Scientist: The target is a putative sensory transduction regulator from Thermus: MTETWIQPLTREHVREILEGLDLKVLTDPDGDPMVILADERVKALAFAAFAVSPGQVLSYIAQVQGAPDWPEEEALRRVNAWNAERRWPRAFLRKGRIHLDYHWDLEEGIHPALLRSLLFNALAGTVHFLLWLEGLEA

The starting nanobody is: QVQLVESGGGLVQAGGSLRLSCAASGSTSGIFAMGWYRQAPGKQRDFLAVITNDGDAFYADSVKGRFTISRDNAKNTAYLQMNSLKVEDTAVYYCAAFESKYFPTEYWGQGTQVTVSS

Here is the predicted structure of the unmutated complex.
């Protein structure tokens, strides 16, 4: 099938792509799709959500659960190291919890193939981050 | 602000069952999920289960099949039914509630002790 340019982007476009992955797709109170990202090799996991703002910003937001109990200064150094060495997702510490995010301004639309890549990269990058936190990947 | 109060912990023999409750009060309309965690002495806090407002549940592999999370939305209360308990399940059990995905705010209870004797 020939794929058509997406404008405007909707959460239903995002949900359809996520449902095409081998993930259980949840719905938050705002109606936005969520997934829980885990890997059996690590204890940490992430609660991750995608949202589309009225201004056509696609937002990926994830919160890490079960990260090592580092002092704040150590946690900051580690998230900075990730950001210095990786293009996405962004990692940051807020109130003692590690978060990841990634945002795209899609006001001018997006090709479906690129949208699938963005969603996959955010999710795969988050799983990579979880493994990286526990020293299992570089 | 959201306050969480756990109850139902205690001493139980291996193979037994307990049901934990977590009542949420305060400004609860923004909560999208409630979950259960545990922490044994000297260990990290481990994820056990989470349930969304729509009733979808996720479990850690270590408790899948033995623990069941459920929710009463009218009472803003989450439950953890724990069956076939093992000595390894001995820990402080914490309830959590999760609000706002853009600037995540989480709330934690003070915890309830579960002790499983051999």
């Amino acid at each position: 099938m020939t794929e058509t340019w997406i404008q405007p982007l909707t959460r239903e476009h995002v949900r359809e792509i996520l449902e095409g992955l081998d993930l259980k797709v949840l719905t938050d109170p705002d109606g936005d799709p969520m997934v829980i990202l885990a890997d059996e090799r690590v204890k940490a996991l992430a609660f991750a959500a995608f949202a589309v703002s009225p201004g056509q910003v696609l937002s990926y937001i994830a919160q890490v659960q079960g990260a090592p109990d580092w002092p704040e200064e150590e946690a900051l150094r580690r998230v900075n190291a990730w950001n210095a060495e990786r293009r996405w997702p962004r990692a940051f510490l807020r109130k003692g919890r590690i978060h990841l995010d990634y945002h795209w301004d899609l006001e001018e639309g997006i090709h479906p193939a690129l949208l699938r890549s963005l969603l996959f990269n955010a999710l795969a990058g988050t799983v990579h981050f979880l493994l990286w936190l526990e020293g299992l990947e570089a | 602000q959201v306050q969480l109060v756990e109850s139902g912990g205690g001493l139980v023999q291996a193979g037994g069952s307990l049901r934990l409750s977590c009542a949420a009060s305060g400004s609860t309309s923004g909560i999208f999920a409630m979950g259960w965690y545990r922490q044994a002495p000297g260990k990290q806090r481990d994820f056990l289960a989470v349930i969304t407002n729509d009733g979808d549940a996720f479990y850690a592999d270590s408790v899948k099949g033995r623990f069941t999370i459920s929710r009463d939305n009218a009472k803003n209360t989450a439950y953890l039914q724990m069956n076939s308990l093992k000595v390894e399940d001995t820990a402080v059990y914490y309830c959590a509630a999760f609000e706002s995905k853009y600037f995540p705010t989480e709330y934690w209870g003070q915890g309830t002790q579960v002790t499983v004797s051999s």

How does it sit?

Colleague: It lies across the target's strands and nearby loops. Numbering each chain sequentially, without an antibody scheme, CDR1 meets target P29 and M34, CDR2 covers target L26 and I36, and CDR3 stretches from target D28, D30 and D32 to R94 and R97. The framework also makes contact. These structures are computed, and every binding outcome is a prediction from a modeled interface, not a measurement.

Scientist: What about K to R at position 101 with E to L at position 106?

Colleague: In CDR3, K101 forms salt bridges with target D28, D30 and D32, and E106 with target R97. Predicted affinity is lower than at the start. The complex cannot be placed reliably, though leucine could not keep a salt bridge.

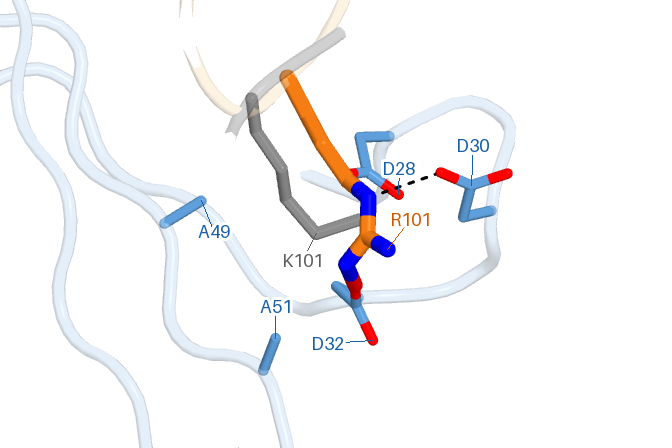
K to R at position 101 near target D28, D30 and D32, with the old side chain gray, the new orange and target residues blue. Each close-up shows one of several predicted models, with close polar atoms joined by dashes; the text counts only contacts that most of the models share.

Scientist: And D to H at position 54?

Colleague: D54, in CDR2, only grazes target T27. The mutation is predicted to impair binding. No dependable pose emerges, and so faint a contact doesn't explain the loss.

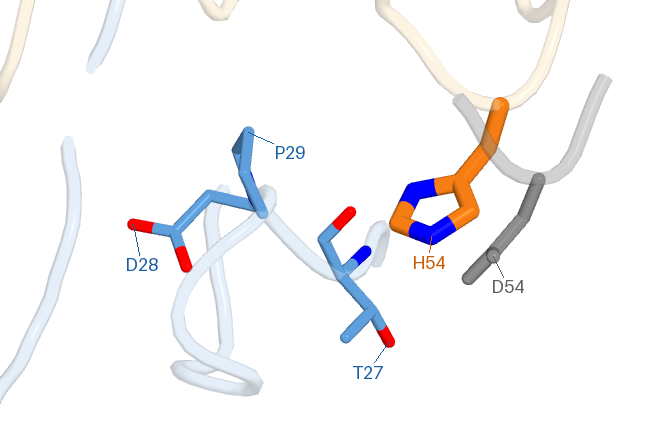
D to H at position 54 near target T27, D28 and P29.

Scientist: K to Y at position 101 with Y to L at position 102?

Colleague: Binder K101 pairs with the target's aspartates, while Y102 rests against target A51 and I61. This design is expected to be a weaker binder. Its placement is uncertain, but losing the positive charge may contribute.

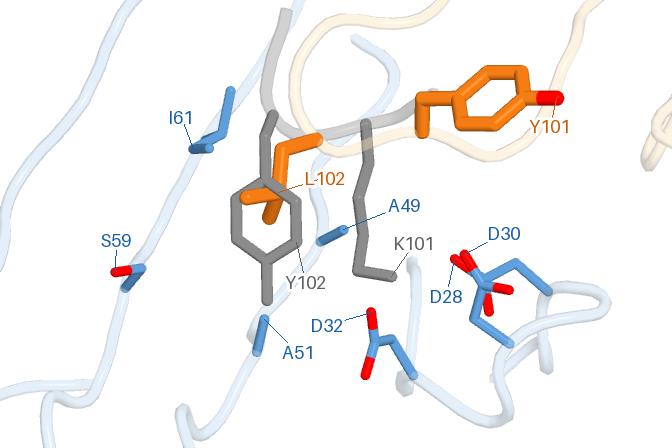
K to Y at position 101 and Y to L at position 102, near target D28, D32 and I61.

Scientist: A to Q at position 57 with F to L at position 58?

Colleague: In CDR2, A57 has no lasting contact and F58 lies against target I36. The design is predicted to bind worse. Leucine may cover I36 less well, but there is no trustworthy pose to check.

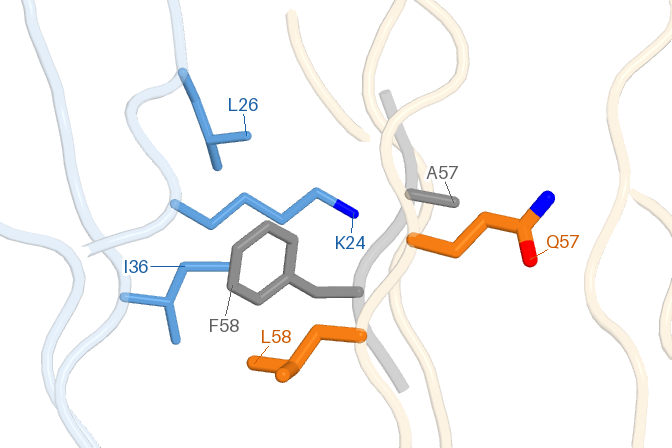
A to Q at position 57 and F to L at position 58, near target L26 and I36.

Scientist: What does P to D at position 104 do?

Colleague: P104, in CDR3, touches target Q63 and H99. Predicted affinity is higher, making this the best design so far. The aspartate forms a salt bridge with target R94, which binder F103 no longer touches. A polar partner probably suits that arginine.

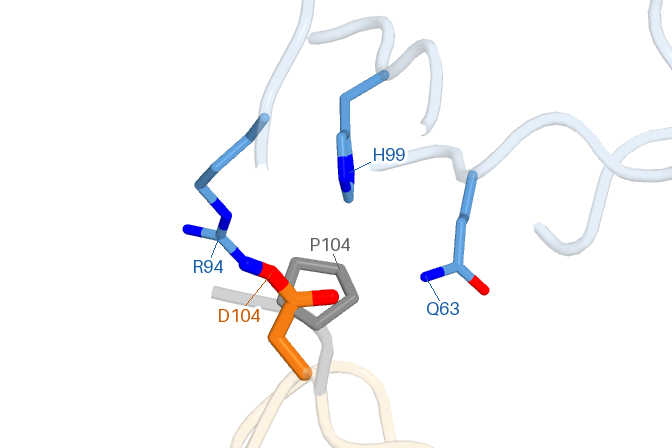
P to D at position 104 near target Q63, R94 and H99.

Scientist: Building on that, T to N at position 105?

Colleague: Binder T105 has no regular partner. Predicted affinity is about the same, so threonine stays. Asparagine finds no partner either, which may explain the indifference.

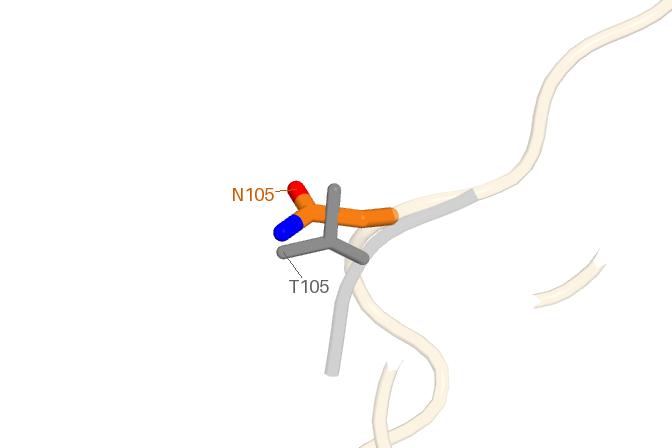
T to N at position 105, with no target residue close enough to draw.

Scientist: T to R at position 52 with E to Y at position 106?

Colleague: T52, in CDR2, contacts target L26, and binder E106 pairs with target R97. Predicted affinity is far lower. The geometry is unresolved; arginine may crowd L26, and tyrosine lacks the charge to match R97.

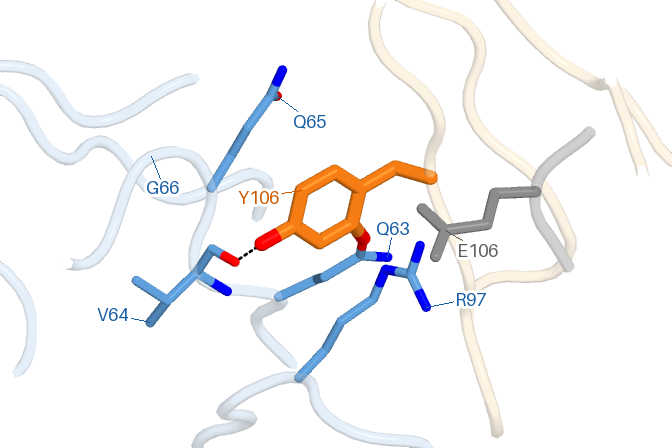
E to Y at position 106 near target Q63, Q65 and R97.

Scientist: What about D to N at position 104?

Colleague: Binder D104 holds the salt bridge to target R94. Predicted binding hardly changes, and aspartate is kept. Asparagine hydrogen-bonds to R94, suggesting a neutral polar group can serve, although a new salt bridge from binder D56 to target K24 may compensate.

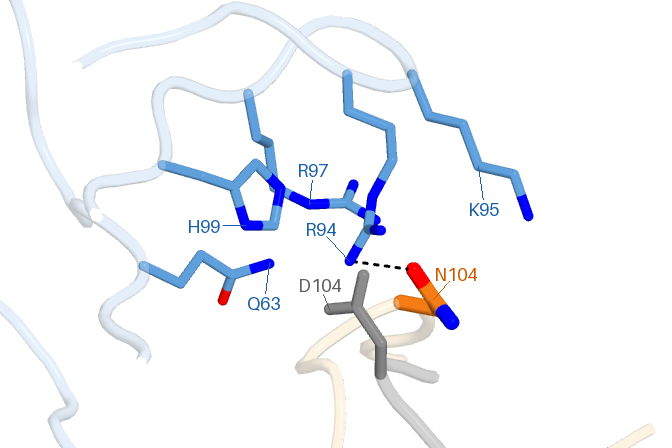
D to N at position 104 near target R94, K95 and H99.

Scientist: F to S at position 32 with F to W at position 58?

Colleague: F32, in CDR1, leans on target M34, and binder F58 on target I36. The pair is predicted to destabilize the complex. Tryptophan keeps I36, serine touches target P29 instead of M34, and binder K101 loses its salt bridge to target D28. Reduced hydrophobic cover may contribute.

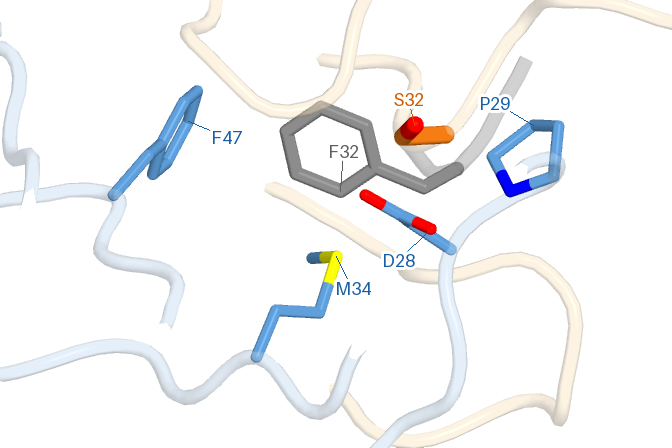
F to S at position 32 near target P29 and M34.

Scientist: A to L at position 33 with F to S at position 103?

Colleague: Neither A33 in CDR1 nor F103 in CDR3 has a steady contact now. The design is predicted to bind far better and becomes the best design so far. Leucine reaches target F47, the backbones of binder S103 and K101 hydrogen-bond to target Q63, and binder Y37 loses its hydrogen bond to target Q65. Added hydrophobic packing and a better-seated loop could both help, but the mutations' shares cannot be separated.

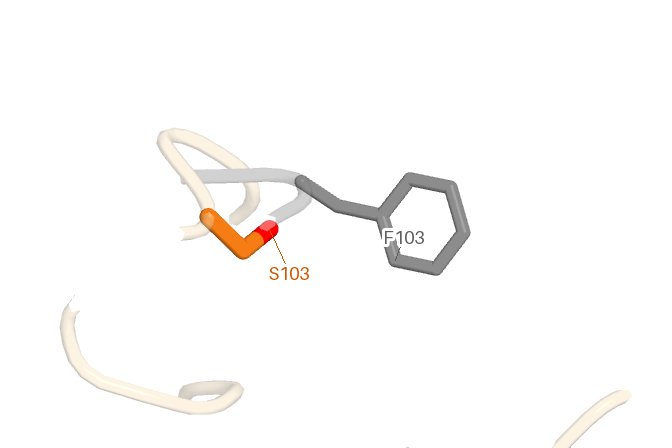
F to S at position 103, with the old binder laid onto the new pose and no target residue close enough to draw.

Scientist: With those carried forward, D to G at position 56 and S to T at position 103?

Colleague: Binder D56 touches target L26, and the S103 backbone bonds to target Q63. Expected affinity is similar, so neither mutation is kept. Glycine only brushes L26 and threonine loses the bond, perhaps offset by binder V50 meeting target I36.

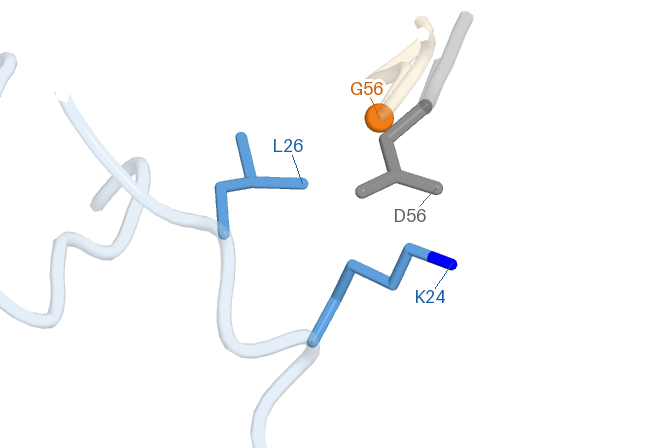
D to G at position 56 near target K24 and L26.

Scientist: L to I at position 33 with T to P at position 52?

Colleague: Binder L33 sits against target F47, and T52 against target L26. A weaker binder is expected. Both contacts survive, but others go, including the bond from binder S103 to target Q63. Altered branching or proline's rigidity may shift the loops.

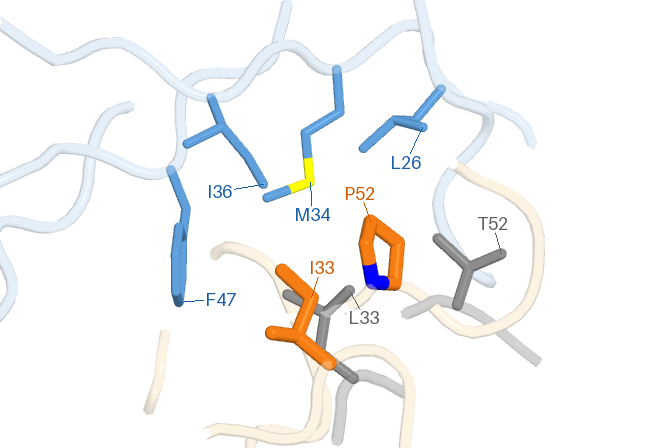
L to I at position 33 and T to P at position 52, near target L26 and F47.

Scientist: What about K to R at position 101 alone?

Colleague: Binder K101 pairs with the aspartates, touches target A49 and I61, and bonds through its backbone to target Q63. The mutation is predicted to impair binding greatly. Arginine retains the salt bridges and A49 but loses I61 and Q63. Charge alone seems insufficient; the slimmer lysine probably fits better.

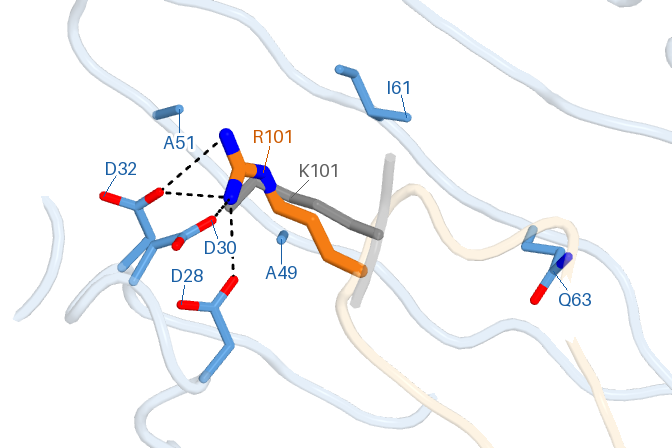
K to R at position 101 near target D28, D30, D32, I61 and Q63.

Scientist: L to Y at position 33 with K to Y at position 101?

Colleague: Binder L33 covers target F47, while K101 engages the acidic cluster. This design is predicted to bind far worse. Binder Y33 moves to target M34. Binder Y101 keeps the backbone bond to target Q63 but forms no salt bridges, probably leaving the aspartates poorly compensated.

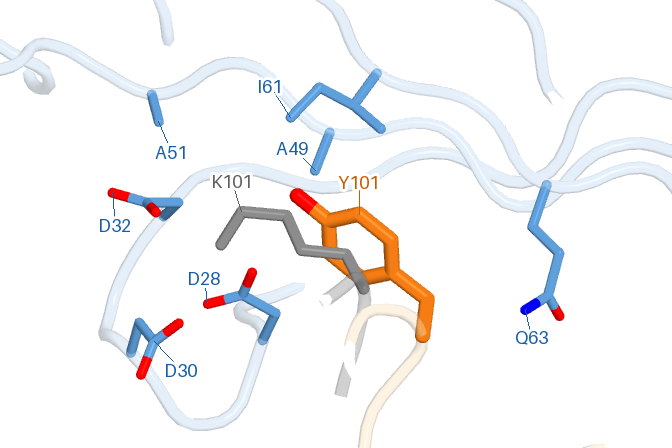
K to Y at position 101 near target D28, D30, D32 and Q63.

Scientist: F to G at position 98 with S to L at position 100?

Colleague: In CDR3, F98 lies against target F47 and Q65, while S100 skims target P29 and Q63. Predicted affinity is much lower. Leucine reaches target D28, M34 and F47, but glycine holds nothing, and binder K101 and S103 lose their backbone bonds to Q63 as binder E99 gains one. Removing the ring and adding bulk nearby may rearrange the loop.

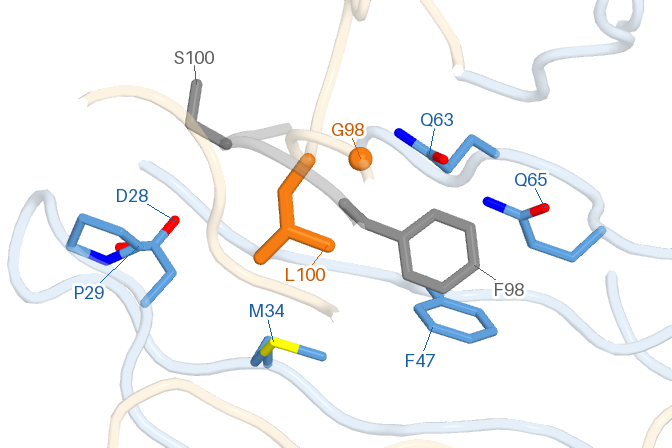
F to G at position 98 and S to L at position 100, near target M34, F47 and Q65.

Scientist: K to Y at position 101 with T to Q at position 105?

Colleague: Binder K101 bridges to the aspartates, and T105 just reaches target R97. The pair is predicted to destabilize the complex severely. Tyrosine lies along target I61, A62 and Q63, and glutamine has no stable contact. The missing salt bridges are again a likely cause.

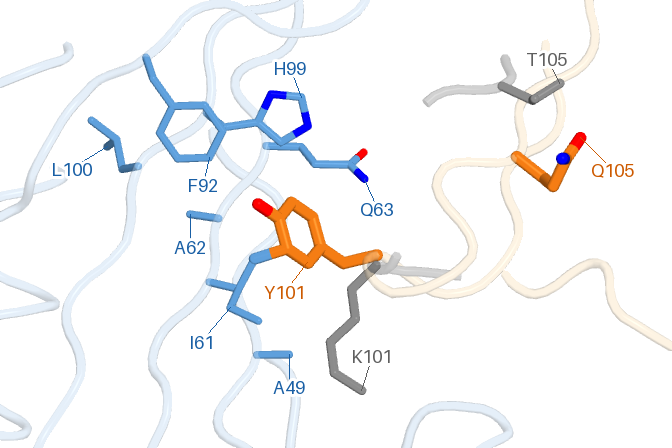
K to Y at position 101 and T to Q at position 105, near target I61, A62 and Q63.

Scientist: T to S at position 52 with D to R at position 54?

Colleague: Binder T52 touches target L26, while D54 has no consistent partner. The mutations are predicted to improve binding, and both are kept. Serine only grazes L26, and arginine settles against target T27. Its reach may help, whereas merely removing the acid seems insufficient given the histidine result. Neither mutation is seen alone.

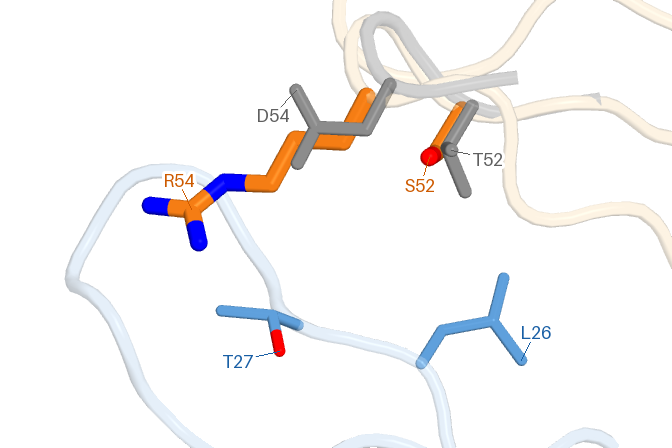
T to S at position 52 and D to R at position 54, near target L26 and T27.

Scientist: Which design is best overall?

Colleague: That last one, predicted to bind far better than the start. It carries L33, S52, R54, S103 and D104: QVQLVESGGGLVQAGGSLRLSCAASGSTSGIFLMGWYRQAPGKQRDFLAVISNRGDAFYADSVKGRFTISRDNAKNTAYLQMNSLKVEDTAVYYCAAFESKYSDTEYWGQGTQVTVSS

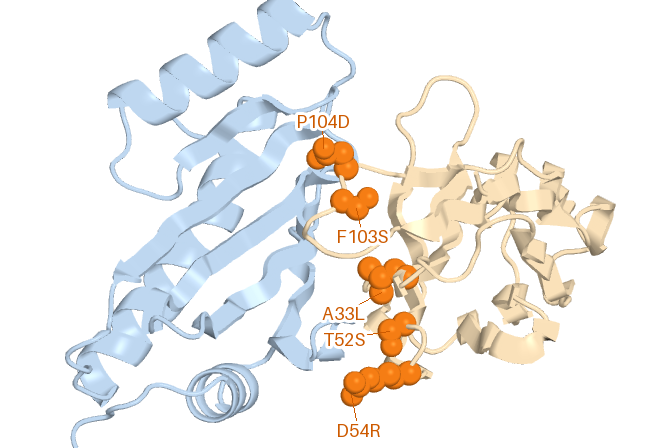
The final complex, target pale blue and binder pale orange, with side chains that differ from the start as orange spheres.

Scientist: So what does this target want from a binder?

Colleague: The predictions favor lysine at position 101, matching target D28, D30 and D32 while fitting against A49 and I61. They favor hydrophobic cover too: binder F32 on target M34, binder L33 and F98 on target F47, and binder F58 on target I36. Aspartate or asparagine at 104 suits target R94, and glutamate at 106 complements target R97. A small polar residue at 103 and serine at 52 with arginine at 54 also fare well.

Much of this rests on paired mutations, so individual credit is tentative. The predictions argue most clearly against replacing binder K101, even with arginine, and less directly against removing the rings at 32 and 98, losing the acid at 106, or putting arginine or proline at 52.